The starting design is a 125-residue nanobody modelled against a DNA modification methylase from Paenibacillus.

Target sequence: MNITYGDIIQLGRHRLVCGDSTITEDIDKLMEGRKADMCFTDPPYTAFGSSTGLKNVVDTKMIEPFLRATLSNLKDAVKEFGHLYITCDYRTYHAWRNWADKIYLPLKNIIVWVKAEGGGFGSNYTNCHEFIMFYHREPDANKIASHARRNGIKTILGKGNVWRFNKVCRKLSEKLHNAEKPLQMVVGAIQNSSEPGDVVIDFFGGSGTTLIACEQTDRTCYMMEIDPDYCQTIIERWEKETGGKARIISR

Starting nanobody: QVQLVETGGGLVQAGGSLRLSCAASGRAFNLYSMAWFRQAPGTEREFVALIFRHGRTDYADSVKGRFVISRDNDKNMAYLQMNSLKSEDTAIYYCGALVLLRDSSSGRAYFEDYWGQGTQVTVSS

Computed backbone of the complex, before any changes:
């Protein structure tokens, strides 16, 4: 299947757009006027990987307009009282936090994903964790803040904010994806913050872990991925998981 | 890699106008967001304007309504039209480019940024 920018793909109940999450028109193609019940997404960090980590201590002022557009678009795409899980690391946390405060998207927790011991090297200390920022989509004016809505996660995964999951490793023949989030971690977040039949968004699809987690938990995933090759990876992964057939439904 | 060259700086009287140009060389210009930053002596580099790859724009509050960022993907150019210039606009103006990439070995998305050498804008009053 030849995926190009702008394509809309149906994967059973799930929807994938090859598009740019900073562009409102592309989000509209994905969402079709709906809003999601929750978000789990892994937006870009400033520097990753062995080959790229030496090239780019990206000036955080350069990326701030992107972070502002991304966070604003995510807030607008999630229903009032919905939860947003957004991964980051220490380099960009302050920029996310600053804008979240300005648009009234309350950060309620930082979840620490602890990877297996002996993770990749960092500056003087081994990098063994990443952050997952946990936000509540609160209504403007914050009319009623019931305790049940603010604490509406289920205890399926456990109650702590330190999540211990090993990194995903794949055989070389399957294209190793060291940064791929563990499927069961994403499943747990989805089960904690949504019900079967609910809509989950991910505007940075990557290898499609959020979509597969939605497939396994009877949620519907609305996913965006800008890279056509990664859109093809997502399609192949879902077809292998389900035996179903994805189809391009426009453009 | 992307190389960026700014032109169009110079001396202008307050209330006047200048148009800055940024020529980008390299592949796939249409994948980049383009930005202008500025730096006056003794200050930090300050965001001025950004245009996303598909035309959405964002501006610093200090320049809204006076500056217009634009791009021409066929010519690999970004522009900053500066109107109603004030002495506070005096600075070195830098063109920046931001691209979202995926690392082939890890699959993780990341940013790269590129910067021009800057062009001086001086607003006399």
């Amino acid at each position: 299947m030849n995926i190009t920018y702008g394509d809309i793909i149906q994967l059973g109940r799930h929807r994938l757009v090859c598009g740019d999450s900073t562009i409102t028109e592309d989000i509209d193609k994905l969402m079709e006027g709906r809003k999601a019940d929750m978000c789990f997404t892994d937006p870009p960090y400033t520097a990753f990987g062995s080959s790229t980590g030496l090239k780019n201590v990206v000036d955080t002022k350069m990326i701030e307009p992107f972070l502002r557009a991304t966070l604003s678009n995510l807030k607008d795409a999630v229903k009032e009282f919905g939860h947003l899980y957004i991964t980051c690391d220490y380099r960009t946390y302050h920029a996310w936090r600053n804008w979240a405060d300005k648009i009234y998207l309350p950060l309620k927790n930082i979840i620490v994903w602890v990877k297996a011991e002996g993770g990749g090297f960092g500056s003087n200390y081994t990098n063994c964790h990443e952050f997952i920022m946990f936000y509540h989509r609160e209504p403007d004016a914050n009319k009623i803040a019931s305790h049940a809505r603010r604490n509406g996660i289920k205890t399926i995964l456990g109650k702590g904010n330190v999540w211990r999951f090993n990194k995903v490793c794949r055989k070389l023949s399957e294209k190793l994806h060291n940064a791929e989030k563990p499927l069961q971690m994403v499943v747990g977040a989805i089960q904690n913050s949504s019900e079967p039949g609910d809509v989950v968004i991910d505007f940075f699809g990557g290898s499609g872990t959020t979509l597969i987690a939605c497939e396994q938990t009877d949620r519907t995933c609305y996913m965006m991925e800008i890279d056509p090759d990664y859109c093809q990876t997502i399609i192949e992964r879902w077809e292998k998981e389900t035996g179903g057939k994805a189809r391009i439904i426009s453009r | 890699q992307v190389q960026l060259v700014e032109t169009g700086g110079g001396l202008v009287q307050a209330g006047g106008s200048l148009r800055l140009s940024c020529a980008a060389s390299g592949r796939a210009f249409n994948l980049y967001s383009m930005a202008w930053f500025r730096q006056a002596p003794g200050t930090e580099r300050e965001f001025v304007a950004l245009i996303f790859r598909h035309g959405r724009t964002d501006y610093a509050d200090s320049v809204k309504g006076r500056f217009v960022i634009s791009r021409d993907n066929d010519k690999n150019m970004a522009y900053l039209q500066m109107n109603s210039l004030k002495s506070e606009d005096t600075a070195i103006y830098y063109c920046g480019a931001l691209v979202l990439l995926r690392d082939s070995s890890s699959g993780r998305a990341y940013f790269e940024d590129y910067w021009g050498q800057g062009t001086q804008v001086t607003v006399s009053s």

Residues are numbered sequentially along each chain, not by an antibody scheme. The nanobody's CDR3 lies across a hydrophobic patch formed by target Pro44, Met62, Ile63 and Phe66, and extends arginines toward nearby acidic residues. CDR2 sits by target Asp20, Thr22 and Ile23, while framework side chains rest on target Lys61, Met62 and Pro65.

All structures and binding effects here are computed, not measured. Each edit is made in the template, the best design so far.

## Design 1: Tyr114 to Ser

Engineered into the template, Tyr114 to Ser is predicted to preserve binding. Either side chain at this CDR3 position only grazes target Met62, so the ring probably contributes little. The template keeps Tyr114.

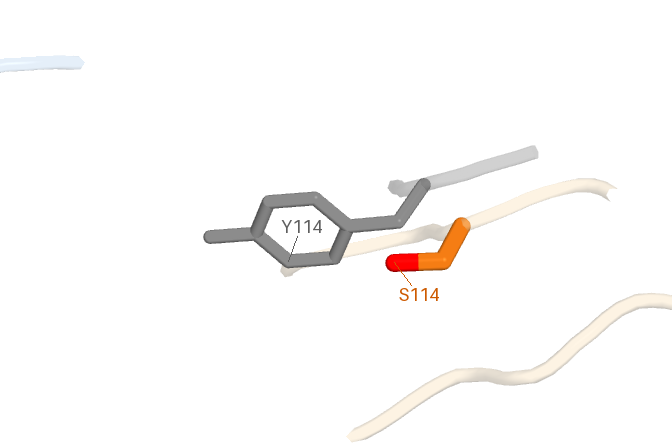
Tyr114 to Ser, with the old side chain gray and the new one orange; target residues, blue in close-ups, are too distant to appear here. Each close-up shows one of several predicted models, with close polar atoms joined by dashes; the text counts only contacts that most of the models share.

## Design 2: Phe111 to Gln

The modelled interaction of the Phe111 to Gln variant loses strength against the template. In CDR3, Phe111 nestles against target Pro44, Ile63 and Phe66, and its backbone hydrogen-bonds to that of target Tyr45. Glutamine retains only the Ile63 contact, suggesting that a polar amide suits this greasy patch poorly. The edit is dropped.

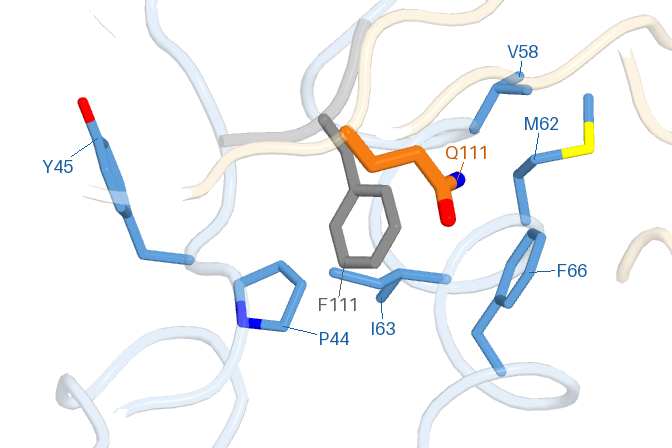
Phe111 to Gln among target Pro44, Tyr45, Ile63 and Phe66.

## Design 3: Arg108 to Lys

Changing Arg108 to Lys leaves predicted affinity about the same. This CDR3 arginine forms salt bridges with target Asp42 and Glu130 and hydrogen-bonds to Tyr45, but lies near the target's positive Lys181. Lysine keeps the Asp42 bridge and still rests on Tyr45; escaping Lys181 may offset the lost bonds. Arg108 stays.

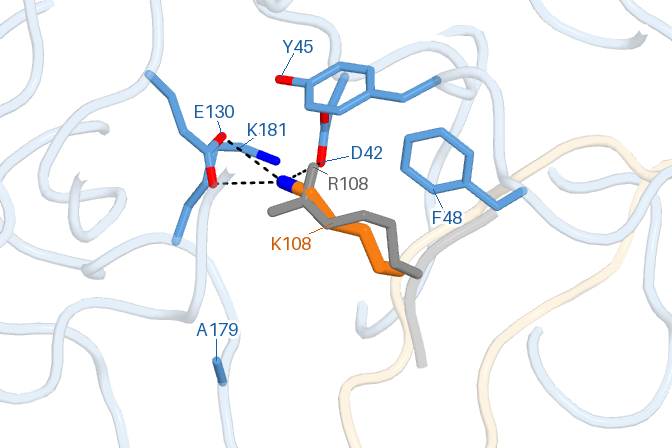
Arg108 to Lys beside target Asp42, Tyr45, Glu130 and Lys181.

## Design 4: Arg108 to Gly

The affinity of the Arg108 to Gly variant is estimated to be close to the template's. Glycine gives up the salt bridges altogether and merely brushes target Ala179. Together with lysine, it suggests that these bridges bring little net benefit, as can happen when charges must shed water to pair. The template is unchanged.

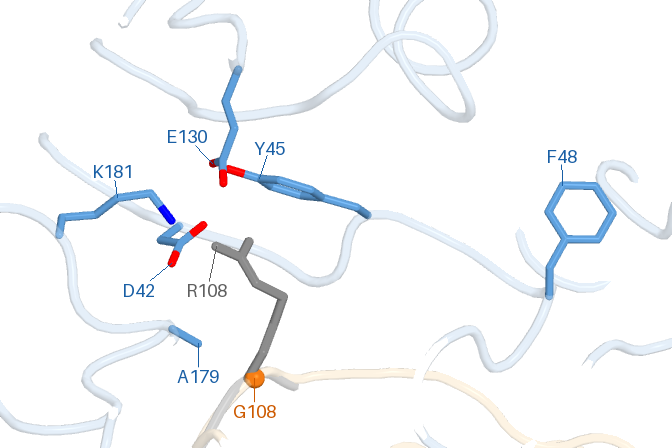
Arg108 to Gly beside target Asp42, Glu130 and Ala179.

## Design 5: Asp58 to Asn

Built into the template, Asp58 to Asn loosens predicted binding. The CDR2 aspartate pairs with target Arg68, whereas asparagine only skims target Pro65. The side chains are similar in size, so the lost charge is the likely cause. Asp58 is retained.

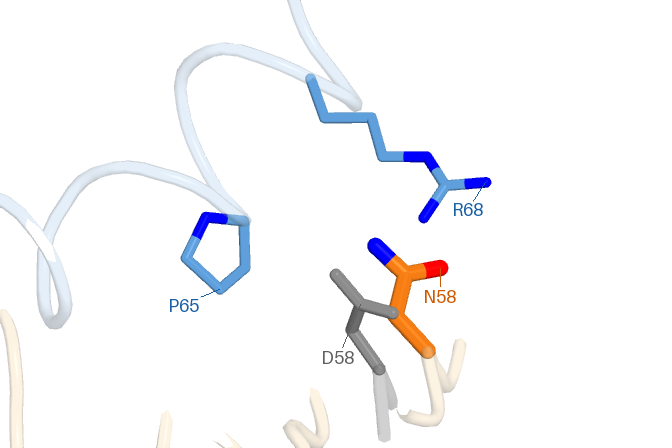
Asp58 to Asn near target Pro65 and Arg68.

## Design 6: Leu98 to Gly

The computed interaction of the Leu98 to Gly variant roughly keeps the template's strength. In CDR3, Leu98 leans on target Met62 and Ile63, while glycine hardly reaches Met62. New contacts from binder Leu100 to target Phe204 and Ile226 may compensate. The edit is not adopted.

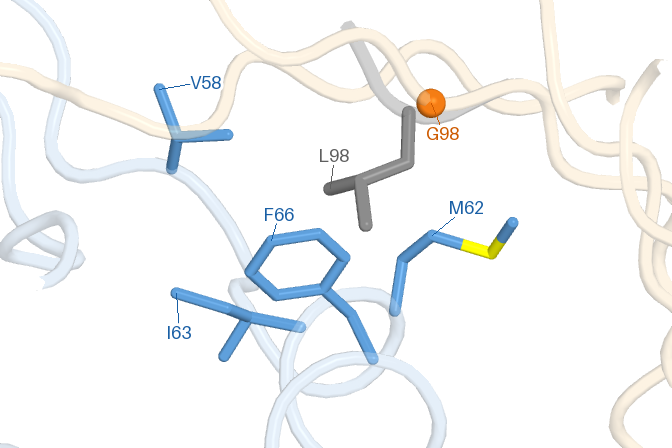
Leu98 to Gly near target Met62, Ile63 and Phe66.

## Design 7: His54 to Lys

Introducing His54 to Lys into CDR2 increases predicted affinity. Histidine touches target Tyr5 and Ile23, and lysine only Ile23, so the local contacts do not explain the gain. It may arise elsewhere: binder Arg56 and the backbone of binder Asp103 gain hydrogen bonds to target Asn73 and Tyr230, respectively, although binder Arg108 loses its bridge to target Asp42. This design becomes the template.

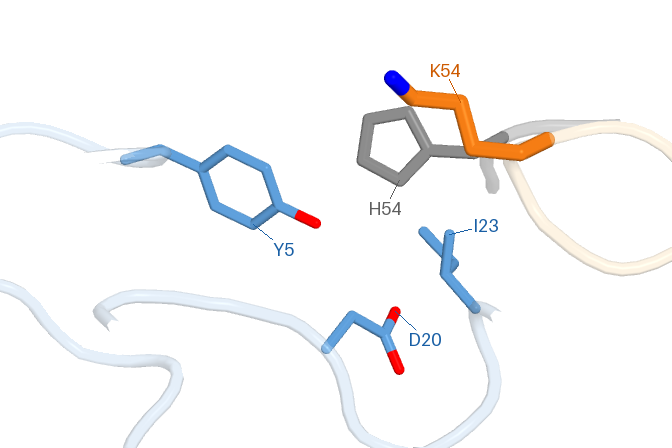
His54 to Lys beside target Tyr5, Asp20 and Ile23.

## Design 8: Arg102 to Asp

The affinity of the Arg102 to Asp variant is estimated to be far lower than the template's. In CDR3, Arg102 forms a salt bridge with target Glu225 and lies against target Asp227 and Tyr230. With aspartate, the nanobody cannot be placed reliably, so its contacts are unknown. Repulsion from this acidic site is a plausible cause, and Arg102 stays.

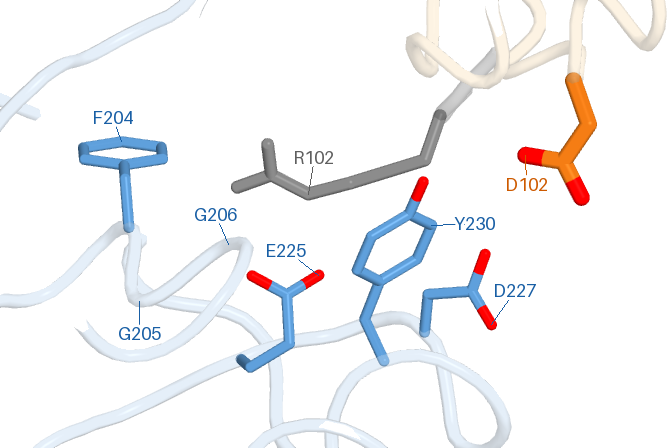
Arg102 to Asp, laid onto the template's pose, with target Glu225, Asp227 and Tyr230.

## Design 9: Leu98 to Pro

Placed in the template, Leu98 to Pro is predicted to weaken binding. Proline holds on to target Met62 but not Ile63, and binder Asp103 loses its hydrogen bond to target Tyr230. Since glycine was tolerated, proline's backbone constraint is a likelier cause than lost packing. The edit is dropped.

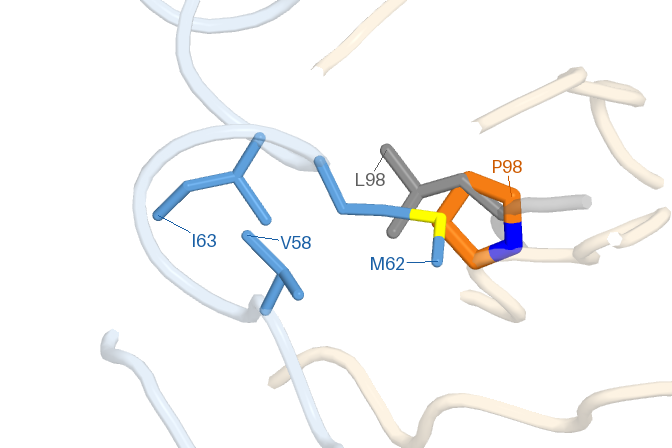
Leu98 to Pro near target Val58, Met62 and Ile63.

## Design 10: Ser106 to Ile

The modelled interaction of the Ser106 to Ile variant is weaker than the template's. The backbone of Ser106, in CDR3, hydrogen-bonds to that of target Ala179. Isoleucine loses this bond and makes only glancing contact with target Ser51, Asn178 and Ala179. Its branched bulk may hinder the loop's approach. Ser106 is kept.

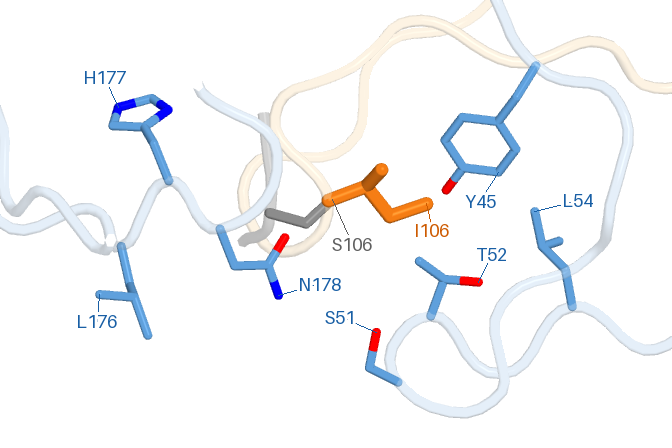
Ser106 to Ile near target Ser51, His177 and Asn178.

## Design 11: Phe111 to Leu

Changing Phe111 to Leu raises predicted affinity. Leucine gives up the ring's contact with target Val58 but keeps Pro44, Ile63 and Phe66, and makes backbone hydrogen bonds with target Tyr45 and Ala47. Unlike glutamine, it keeps the position nonpolar.

The pose also shifts. Binder Tyr32 reaches target Thr22 and Phe66, and binder Ser33 bonds to the backbone of target Met62, while framework Phe37 and Glu44 let go of target Lys61. The smaller side chain may allow this resettling. This design becomes the template.

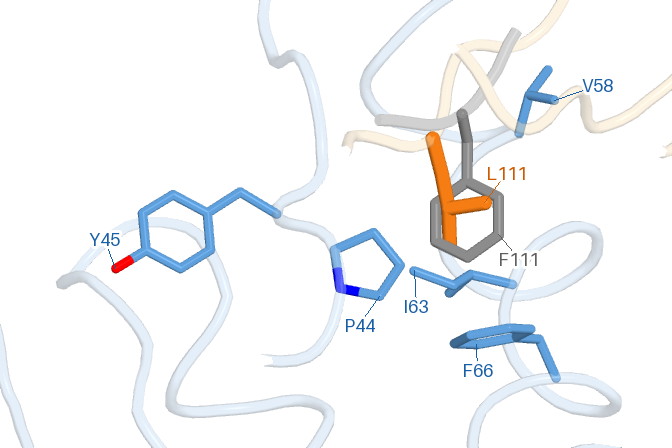
Phe111 to Leu among target Pro44, Tyr45, Val58, Ile63 and Phe66.

## Design 12: Ser33 to Ile

The affinity of the Ser33 to Ile variant is estimated to be higher than the template's. This CDR1 position trades its hydrogen bond and packing at target Met62 for packing against Pro65 and Phe66, whose nonpolar rings probably suit isoleucine. Binder Phe52 also leaves target Phe66 and gains Ala69. The edit is carried forward.

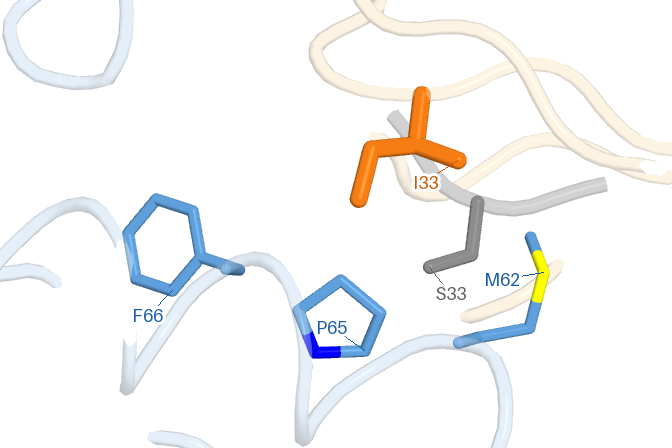
Ser33 to Ile beside target Met62, Pro65 and Phe66.

## Design 13: Tyr32 to Ser

Engineered into the template, Tyr32 to Ser is expected to loosen binding. The CDR1 tyrosine spans target Asp20, Thr22, Phe66 and Ile226, whereas serine reaches only Phe66. A new salt bridge from binder Arg27 to target Asp227 apparently cannot replace that broad coverage. Tyr32 stays.

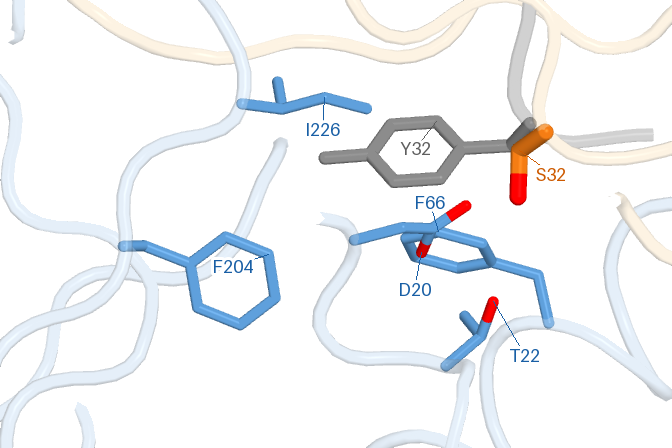
Tyr32 to Ser among target Asp20, Thr22, Phe66 and Ile226.

## Design 14: Leu98 to Met

The computed interaction of the Leu98 to Met variant loses much strength against the template. Leu98 now touches target Phe66 as well as Met62 and Ile63, and methionine misses Phe66. Binder Phe29, Ile33 and Ser106 also lose their respective holds on target Ile226, Pro65 and Ala179. Glycine was tolerated in the earlier pose, so the longer chain may act mainly by disturbing the surrounding fit. Leu98 is retained.

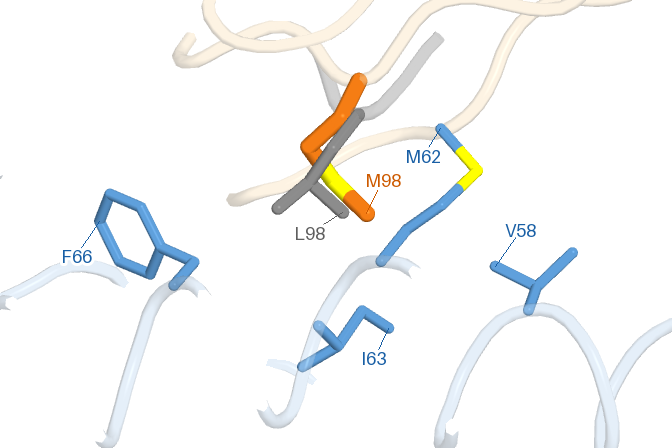
Leu98 to Met near target Met62, Ile63 and Phe66.

## Design 15: Ala109 to Phe

Introducing Ala109 to Phe into CDR3 sharply decreases predicted affinity. Alanine tucks against target Pro44; phenylalanine keeps the backbone bond to target Tyr45 but meets Tyr230 instead. Binder Arg102 loses its bridge to target Glu225, and binder Tyr110 leaves target Tyr45 and Phe48, suggesting that the ring displaces its neighbors. The edit is dropped.

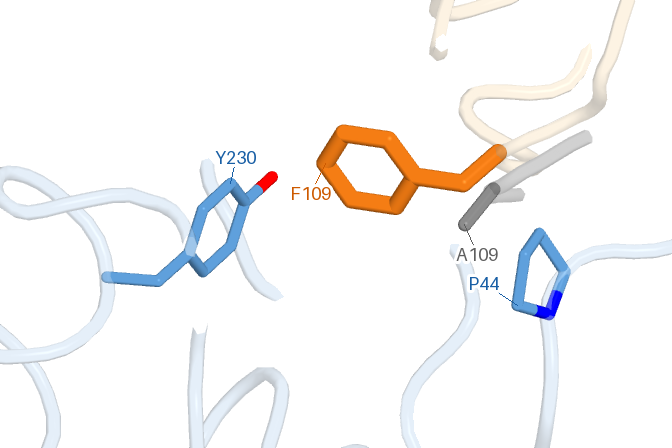
Ala109 to Phe with target Pro44 and Tyr230.

## What the target asks of a binder

The best design overall is Design 12, which combines His54 to Lys, Phe111 to Leu and Ser33 to Ile. Its interface is confidently modelled, and its predicted binding is far better than the starting design's.

Final nanobody: QVQLVETGGGLVQAGGSLRLSCAASGRAFNLYIMAWFRQAPGTEREFVALIFRKGRTDYADSVKGRFVISRDNDKNMAYLQMNSLKSEDTAIYYCGALVLLRDSSSGRAYLEDYWGQGTQVTVSS

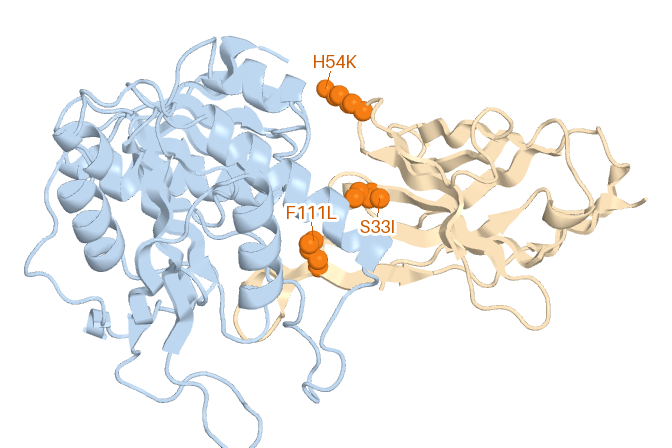
The final complex, with the target pale blue, the binder pale orange and the changed side chains as orange spheres.

The predictions favor well-fitted nonpolar side chains over target Pro44, Met62, Ile63, Pro65 and Phe66: leucine at binder positions 98 and 111, isoleucine at 33, and the broad ring of Tyr32 alongside. They also favor positive charge at binder position 102, facing target Glu225, and lysine at 54, which pairs with target Asp26 in the final model. Binder Asp58 is preferred to asparagine in the starting pose, although its bridge to target Arg68 is absent from the final one. Binder positions 108 and 114 appear tolerant, at least in the starting design.

The changes to avoid in the binder, by these predictions, are negative charge at 102, a polar amide at 111, proline or methionine at 98, loss of the ring at 32, and added bulk at Ser106 or Ala109, where small residues accompany close backbone pairing with the target.